Side-chain replacements in an antibody Fv against a Halobacteriovorax rhodanese domain

How do you cover a surface on which methionine and aromatic rings lie among charged side chains? Burying the nonpolar parts helps, but any polar group buried with them needs a partner to replace the water it loses. That was the problem posed by this site on a rhodanese domain-containing protein from Halobacteriovorax. All structures and outcomes here were computed, and no affinity was measured.

Target sequence: MKTILIMISLVLLQSCFAPSKAQNKLQIVKSMGESTAKQFPTVKHLSIEDFEKLEASKYVLVDVRSAPERRVSMLPNAISKSEFEENPSKYQNKTIVTYCTIGYRSSKYAIKLQDKGLKVFSLKESILGWAVREKPLYIEGKETRKVHIYSDAWNFLPEGYTGVYK

Starting Fv: VH: EVQLQQSGADLVKPGASVKLSCTASGFTIKKKTIHWVKQRPEQGLEWIGRIIPFLGDTKYDPKFQGKATITTDTSSNTAYLQLSSLTSEDTAVYYCASGEFGDGGGLDYWGQGTSVTVSS VL: DIQMTQSPASLSASVGETVTITCRASGNGIYLVAWYQQKQGKSPQLLVYSIDYLADGVPSRFSGSGSGTQYSLKINSLQPEDFGSYYCQHHEDGFYTFGGGTKLEIK

Predicted starting complex, target first:
């Protein structure tokens, strides 16, 4: 159990009670996602909870990670940045939702799209936020529980998920 | 403006230790990844290691295990590189550099470098 | 134990030419390759990260690409300020390694 999460919980808890490992990992990912989003105040940041309220026909989900990262897994029905850019007019009447690992690259890309007048959100916490909530990931239409992470230090994945960093 | 200001040049004797500093302005090092890089005269860049202060994770190139120690002091917004048991092979310029949140994001800000000369 | 071999070690070119510098990995892996420029006597500067993302302020004549074991930095229409040394850097599992460097000189 990580010292930071134990210290955060101590005000509310007796010494024998500790947050679960899953709750600790969720709080760390939420903290990283929020810190990242605050670096981009002109970007509209969409929580995973609010994203899940969107009608699927009304958005396009764009994975802005590199091809090796995408080959490990993607969010459901996401397209690559390169696929989006091949025909942007196909998505002209849709809300664009960008994501990456934790929100940095997706926020930088969102700025570029906003500068072109497009309606864009960056998905807060991105694929890590998605995975830590135990949501399904896909590669080539098949469900997987593998997620690219940069290194073992980024392994905030819940039990049953595997971080890929090689 | 974002800057990494490094400590001044050091002349040290073989067998001694040196501790180099790298102070950030315009950002908080706890929100970054901090790296140290060695460059011997007329040579390429060698990665020494990095620290992710937010996660408490430090990694070193195996060549520098036992040689280098990377620490931070978030209250002074400063990263440190300590080099021990110095030899002439440690004579180099040492850079600190910062990367965005995430190990693979590249090193977008670099200090000016600190020259360390190890002489008998 | 993956090594990155950068080539060429030196390259002569004229202003206006297009050049390509490569880094090759010794085995398969997931590499988030970055590229740096270093002018003589100066600190390195980031050009490209995560294979094909341009760093802030880097001209669009620079581009990165690659997959598998082969990664490249391309410089279109060389400018006088582009001459200097170039380094690739890979990252795997929190460990970083620089390529050997390429010195790009004016012809």
């Amino acid at each position: 159990m990580k010292t930071i999460l134990i210290m955060i919980s101590l005000v509310l808890l007796q010494s024998c009670f500790a947050p679960s490992k899953a709750q600790n990992k969720l709080q760390i990912v939420k903290s990283m996602g929020e810190s990242t989003a605050k670096q981009f105040p002109t970007v509209k940041h969409l929580s995973i909870e609010d994203f899940e309220k969107l009608e699927a026909s009304k958005y396009v989900l764009v994975d802005v990670r590199s091809a090796p990262e995408r080959r490990v897994s993607m969010l459901p029905n996401a397209i690559s940045k390169s696929e989006f850019e091949e025909n942007p007019s196909k998505y002209q009447n849709k809300t664009i939702v960008t994501y990456c690992t934790i929100g940095y690259r997706s926020s930088k890309y969102a700025i570029k799209l906003q500068d072109k007048g497009l309606k864009v959100f960056s998905l807060k916490e991105s694929i890590l936020g998605w995975a830590v909530r135990e949501k399904p990931l896909y590669i080539e239409g098949k469900e997987t529980r593998k997620v690219h992470i940069y290194s073992d230090a980024w392994n905030f994945l819940p039990e049953g998920y595997t971080g890929v960093y090689k | 403006e974002v800057q990494l200001q490094q400590s001044g040049a050091d002349l040290v004797k073989p067998g001694a230790s040196v501790k180099l500093s790298c102070t950030a302005s315009g950002f908080t090092i706890k929100k970054k990844t901090i790296h140290w890089v060695k460059q011997r005269p007329e040579q390429g860049l060698e990665w020494i290691g990095r620290i992710i202060p937010f996660l408490g994770d430090t990694k070193y190139d195996p060549k520098f295990q036992g040689k280098a120690t990377i620490t931070t002091d978030t209250s002074s917004n400063t990263a440190y590189l300590q080099l021990s048991s110095l030899t002439s092979e440690d004579t180099a310029v040492y850079y600190c550099a910062s990367g965005e949140f995430g190990d693979g994001g590249g090193l977008d800000y670099w200090g000016q470098g600190t020259s360390v000369t190890v002489s008998s | 134990d993956i090594q990155m071999t950068q080539s060429p070690a030196s390259l002569s070119a004229s202003v206006g030419e297009t050049v390509t510098i490569t880094c090759r990995a010794s085995g398969n892996g997931i590499y988030l390759v970055a590229w740096y420029q270093q002018k003589q006597g100066k600190s390195p500067q980031l050009l490209v990260y995560s294979i094909d993302y341009l760093a802030d302020g880097v001209p669009s004549r620079f581009s990165g690409s690659g997959s598998g074991t082969q990664y490249s930095l391309k410089i279109n229409s060389l400018q006088p300020e582009d001459f200097g040394s170039y380094y690739c850097q890979h990252h795997e599992d929190g460990f970083y390694t620089f390529g050997g460097g390429t010195k790009l000189e004016i012809k």

Numbering runs sequentially along each chain, rather than by an antibody scheme. Each mutant was made from, and compared with, the best design so far, called the working design.

1. With light-chain Y53K installed, the Fv was predicted to be a far inferior binder. This CDR-L2 tyrosine had rested against target Val64 and hydrogen-bonded to its backbone, whereas the mutant could not be placed reliably on the target. Lysine probably suffered both from lacking a ring and from bringing positive charge near target Lys81 and Arg105. Tyrosine stayed.

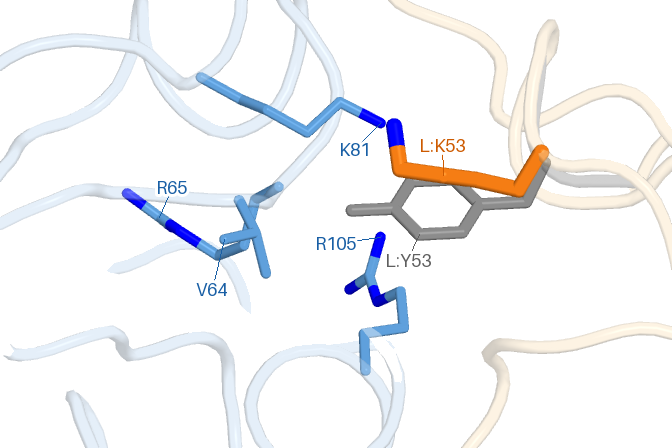
Light-chain Y53K laid onto the earlier pose near target Val64, Lys81 and Arg105, with the old side chain gray, the new one orange and target residues blue. Throughout, dashed lines are the polar contacts of just the one model drawn; the text follows the consensus of the predictions, so the two can differ.

2. Benchmarked against the working design, heavy-chain G102A + light-chain Y49R + light-chain S50V ranked far lower for predicted binding. Light-chain Tyr49, a framework residue, had leaned on target Arg105. Light-chain Ser50 had grazed target Ser66 and Arg105, and heavy-chain Gly102 had grazed target Tyr150 and Trp154. No dependable complex emerged. Setting one arginine against another was a plausible cause, but the three replacements were not separated, and all were dropped.

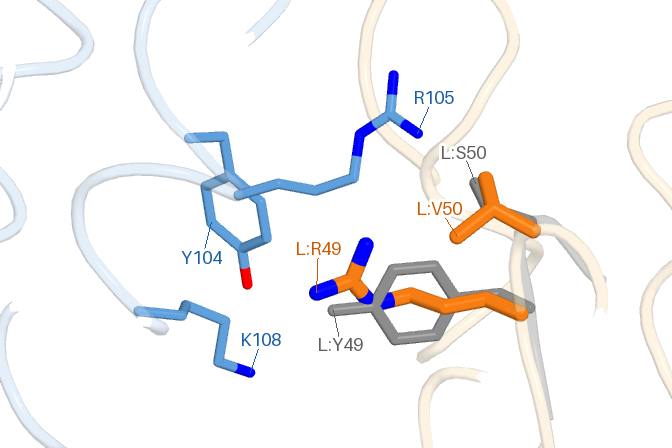
Light-chain Y49R + S50V laid onto the earlier pose, beside target Tyr104, Arg105 and Lys108.

3. For light-chain G94A, the prediction was essentially no change in affinity. Glycine and alanine at this CDR-L3 position both only brushed target Tyr150 and Ser151. The added methyl apparently found little to bury and nothing to clash with, so glycine was retained.

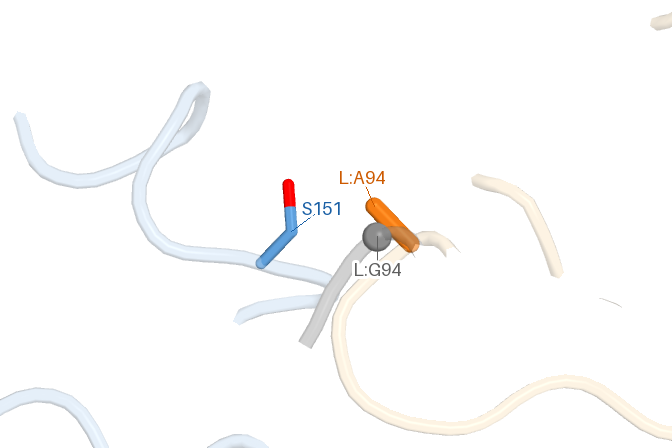
Light-chain G94A beside target Ser151.

4. Carrying heavy-chain F54L + light-chain Y53Q + light-chain D56Y, the Fv was expected to be a much poorer binder. Heavy-chain Phe54 had covered target Met32, light-chain Tyr53 had engaged target Val64, and light-chain Asp56 had formed a salt bridge with target Lys108. The mutant's binding position was uncertain. Losing either ring or the charge pair could have been responsible, and the set was discarded.

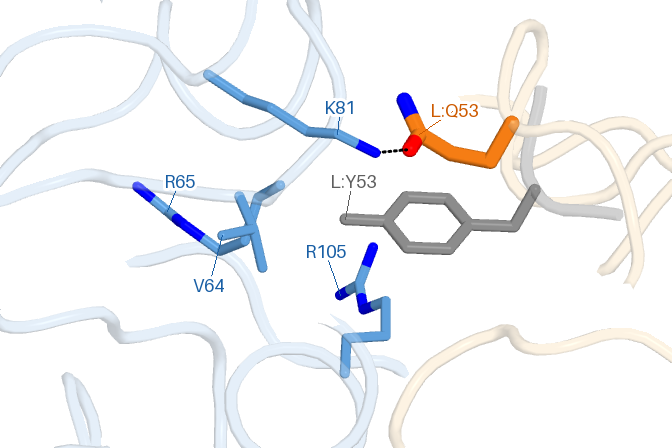
Light-chain Y53Q with target Val64, Arg65, Lys81 and Arg105.

5. Compared with the working design, heavy-chain D103R ranked far lower for computed binding. The CDR-H3 aspartate had lain against target Tyr150, and with arginine there was no trustworthy model of the complex. A longer, positive side chain may have been hard to accommodate near target Lys108. Aspartate was kept.

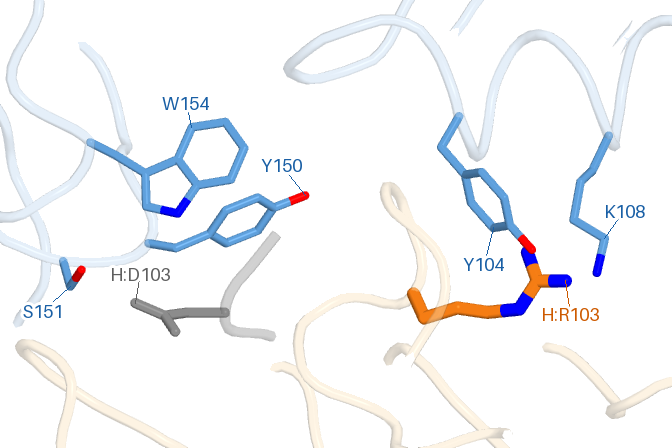
Heavy-chain D103R laid onto the earlier pose, among target Tyr104, Lys108, Tyr150 and Trp154.

6. Light-chain Y53W gave a predicted gain of affinity. Tryptophan kept the contact with target Val64 and added one with target Arg105. Tyrosine's hydrogen bond to the Val64 backbone was absent here, although tryptophan made such a bond in later models. The broader ring probably suited the flat, charged end of arginine, as in a cation–pi interaction. This mutant became the working design.

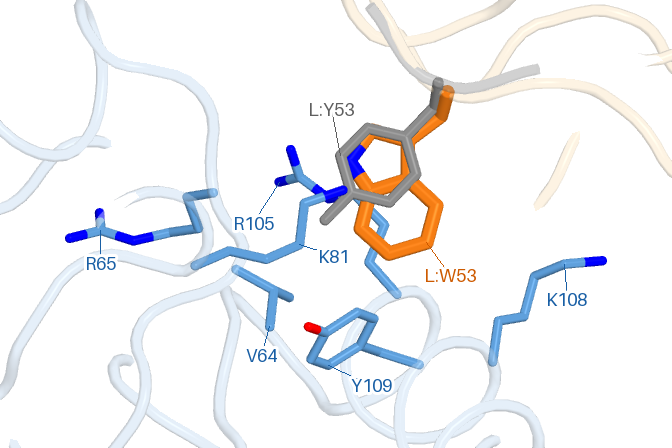
Light-chain Y53W among target Val64, Lys81, Arg105 and Tyr109.

7. With heavy-chain G102L in place, the Fv was modelled as a far superior binder. Where glycine had scarcely reached target Tyr150 and Trp154, leucine nestled against both, along with target Thr101 and Ile102, and its backbone hydrogen-bonded to Tyr150. It seems to have filled a vacant, largely hydrophobic pocket. Heavy-chain Lys32 and Glu100 also gained hydrogen bonds to target Gln39, and heavy-chain Leu55 met target Trp154, while light-chain Asp93 lost a bond to the target Asp152 backbone. Leucine was carried forward.

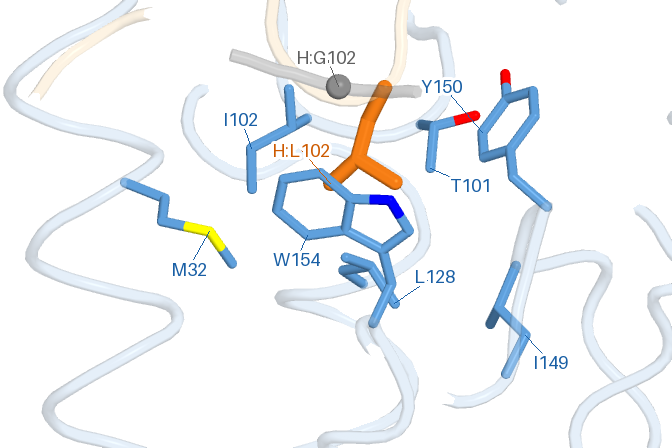
Heavy-chain G102L with target Thr101, Ile102, Tyr150 and Trp154.

8. Set against the new working design, heavy-chain K32F + heavy-chain G104Y + light-chain S50Y ranked far lower for predicted binding. Heavy-chain Lys32 had hydrogen-bonded to target Gln39 and light-chain Ser50 to target Arg105, while heavy-chain Gly104 had sat just within reach of target Arg105 and Tyr150. The mutant found no convincing binding position. Crowding by the new rings or loss of the polar bonds might explain that, with no single culprit identifiable. None was kept.

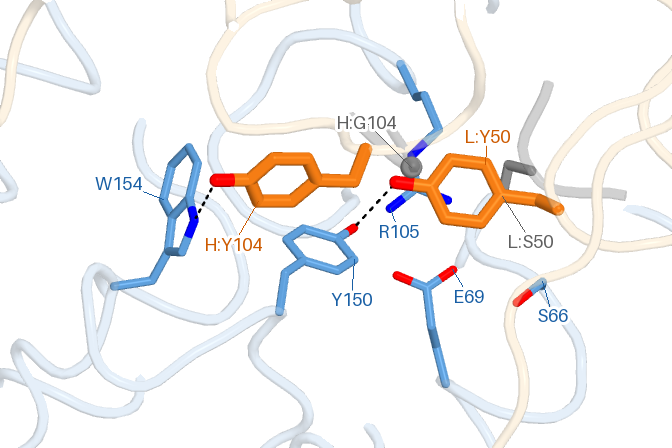
Light-chain S50Y + heavy-chain G104Y near target Ser66, Glu69, Arg105, Tyr150 and Trp154.

9. For heavy-chain F101G + heavy-chain L102G + light-chain A55G, the computed outcome was a large loss of affinity. Heavy-chain Phe101 had bridged target Met32 and Trp154, but glycine only skimmed Trp154. The neighboring glycine left the leucine pocket empty again, and light-chain position 55 had no consistent target contact either way. Given mutant 7, removing leucine probably accounted for at least part of the loss. The working design stood.

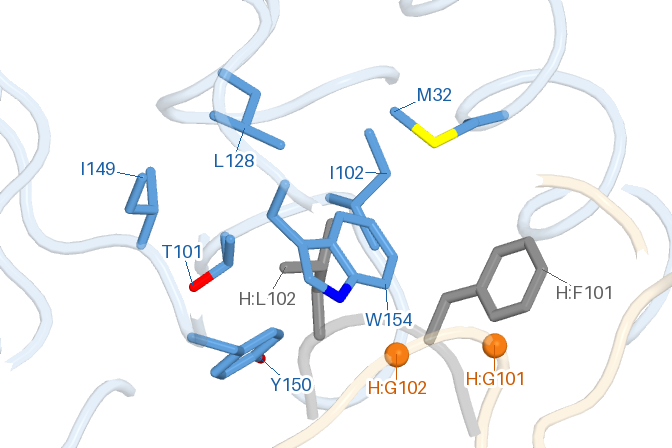
Heavy-chain F101G + L102G with target Met32, Ile102, Tyr150 and Trp154.

10. With heavy-chain K31F installed, the Fv was predicted to be an inferior binder. In CDR-H1, phenylalanine settled against target Ser35, which lysine had only brushed. Elsewhere, light-chain Asp93 regained its bond to the target Asp152 backbone, but light-chain Ser50 lost its bond to target Arg105. These mixed changes did not clearly explain the decline, and the replacement was not adopted.

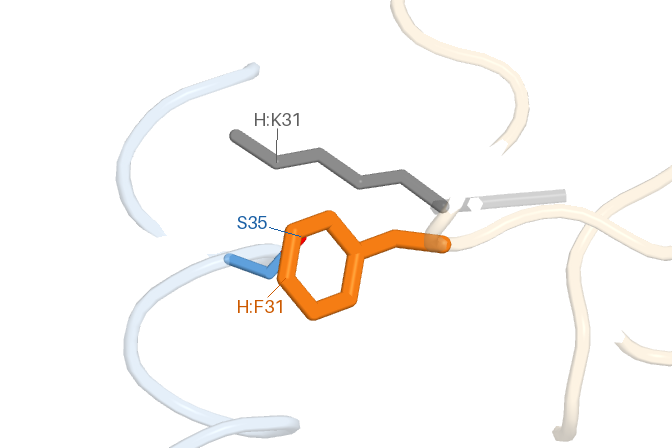
Heavy-chain K31F beside target Ser35.

11. Measured in prediction against the working design, heavy-chain L102V + light-chain W53Y + light-chain D93N ranked far lower for binding. The shorter valine stayed in the pocket but lost target Thr101 and the backbone bond to target Tyr150. Tyrosine hydrogen-bonded to the target Val64 backbone without tryptophan's packing against target Val64, Lys81 and Arg105. Asparagine gained hydrogen bonds to target Asp152 and Tyr165 but gave up a salt bridge to target Lys166 and a backbone bond to Tyr150. Mutant 6 suggested that losing tryptophan contributed, though the shares were unresolved. All three were dropped.

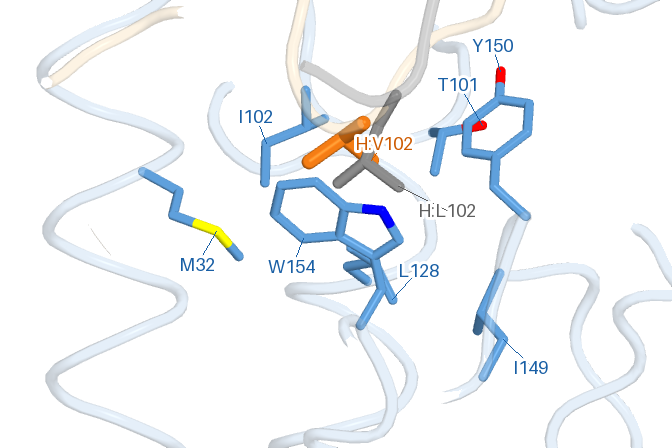
Heavy-chain L102V with target Thr101, Ile102, Tyr150 and Trp154.

12. Heavy-chain K31F + light-chain L32I + light-chain E92Y brought a predicted gain of affinity. Phenylalanine again met target Ser35. Isoleucine, in CDR-L1, kept leucine's contacts with target Glu69 and Tyr150 and added target Pro68 and His148, while tyrosine lay against target Lys166 as glutamate had. Heavy-chain Thr33 reached target Trp154 and heavy-chain Phe54 reached target Ser31. Backbone bonds from heavy-chain Leu102 and light-chain Asp93 to target Tyr150 disappeared, and Leu102 bonded to target Arg105 instead. Since K31F alone had been unfavorable, the benefit presumably depended on one or both light-chain replacements. All three entered the working design.

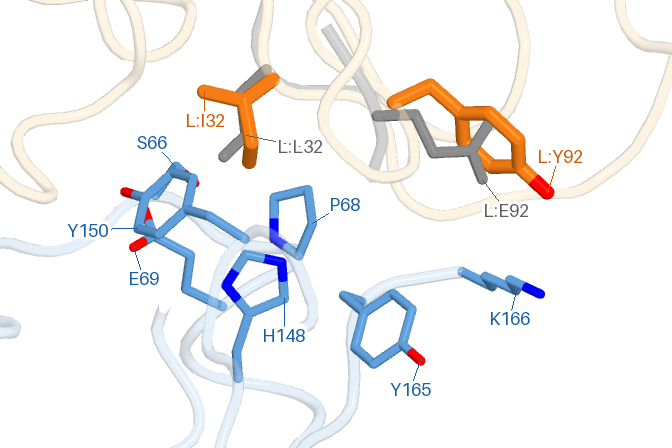
Light-chain L32I + E92Y with target Pro68, Glu69, His148, Tyr150 and Lys166.

13. With heavy-chain F31L introduced, the Fv was expected to be a weaker binder. Leucine only grazed target Ser35 and Gln39, and nearby contacts went too: heavy-chain Lys32 with target Gln39, heavy-chain Thr33 with target Trp154, and heavy-chain Phe54 with target Ser31. In this background the ring may have helped seat the heavy-chain loops on the target helix, even though it had not paid off alone. Phenylalanine stayed.

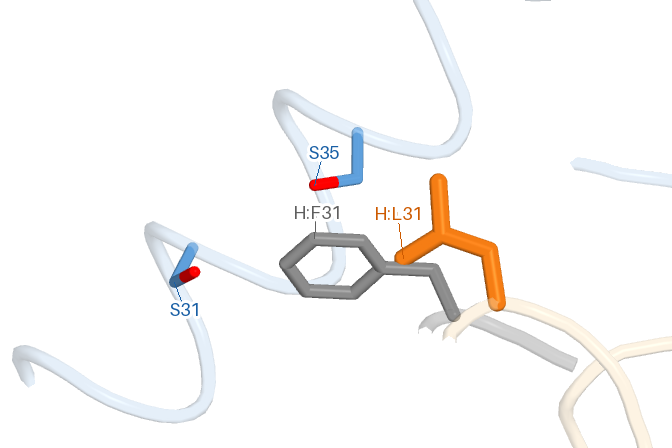
Heavy-chain F31L beside target Ser31 and Ser35.

14. Benchmarked against the working design, light-chain Y31H ranked lower for predicted binding. Both CDR-L1 rings made only marginal contact with target Pro68, so direct contacts did not explain the result. Heavy-chain Phe54 lost target Ser31 and heavy-chain Leu102 lost its backbone bond to target Arg105, perhaps reflecting a small shift of the Fv. Tyrosine was retained.

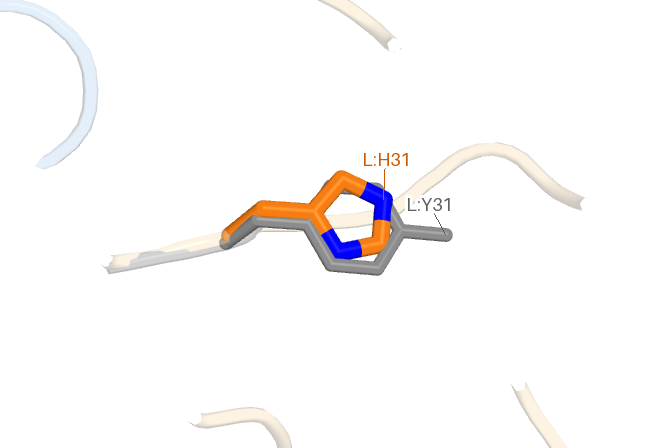
Light-chain Y31H, with no target residue close enough to be drawn.

The best design overall was mutant 12, which carried heavy-chain K31F + G102L and light-chain L32I + Y53W + E92Y. It had a confidently modelled interface and was predicted to bind far better than the starting Fv.

Final Fv: VH: EVQLQQSGADLVKPGASVKLSCTASGFTIKFKTIHWVKQRPEQGLEWIGRIIPFLGDTKYDPKFQGKATITTDTSSNTAYLQLSSLTSEDTAVYYCASGEFLDGGGLDYWGQGTSVTVSS VL: DIQMTQSPASLSASVGETVTITCRASGNGIYIVAWYQQKQGKSPQLLVYSIDWLADGVPSRFSGSGSGTQYSLKINSLQPEDFGSYYCQHHYDGFYTFGGGTKLEIK

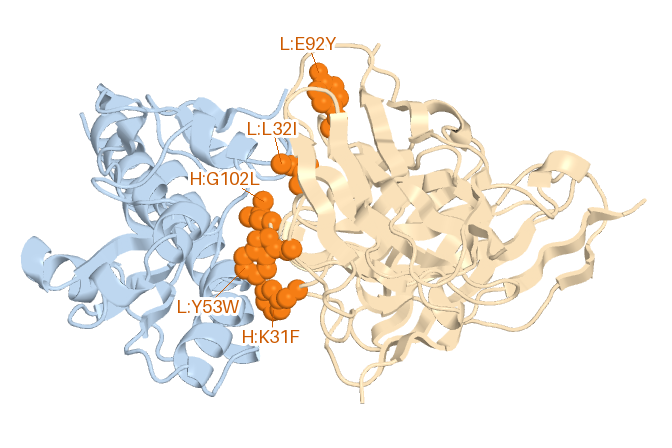
The whole final complex, with the target pale blue, the binder pale orange and side chains that differ from the start as orange spheres.

For this target, the predictions most clearly favored leucine at heavy-chain 102, filling the pocket of target Thr101, Ile102, Tyr150 and Trp154, and tryptophan at light-chain 53, spanning target Val64, Lys81 and Arg105. Around these anchors, the best model kept heavy-chain Phe54 and Phe101 over target Met32, light-chain Tyr49 and Ser50 at target Arg105, light-chain Asp56 paired with target Lys108, and heavy-chain Lys32 and Glu100 bonded to target Gln39. Heavy-chain Phe31 was favored only in the company of light-chain Ile32 + Tyr92, and tyrosine was preferred to histidine at light-chain 31.

The predictions argued against positive charge at light-chain 53 or heavy-chain 103, and against emptying the pocket. Less directly, because those replacements came in groups, they discouraged shrinking the rings over target Met32 or putting bulky rings at heavy-chain 104 and light-chain 50.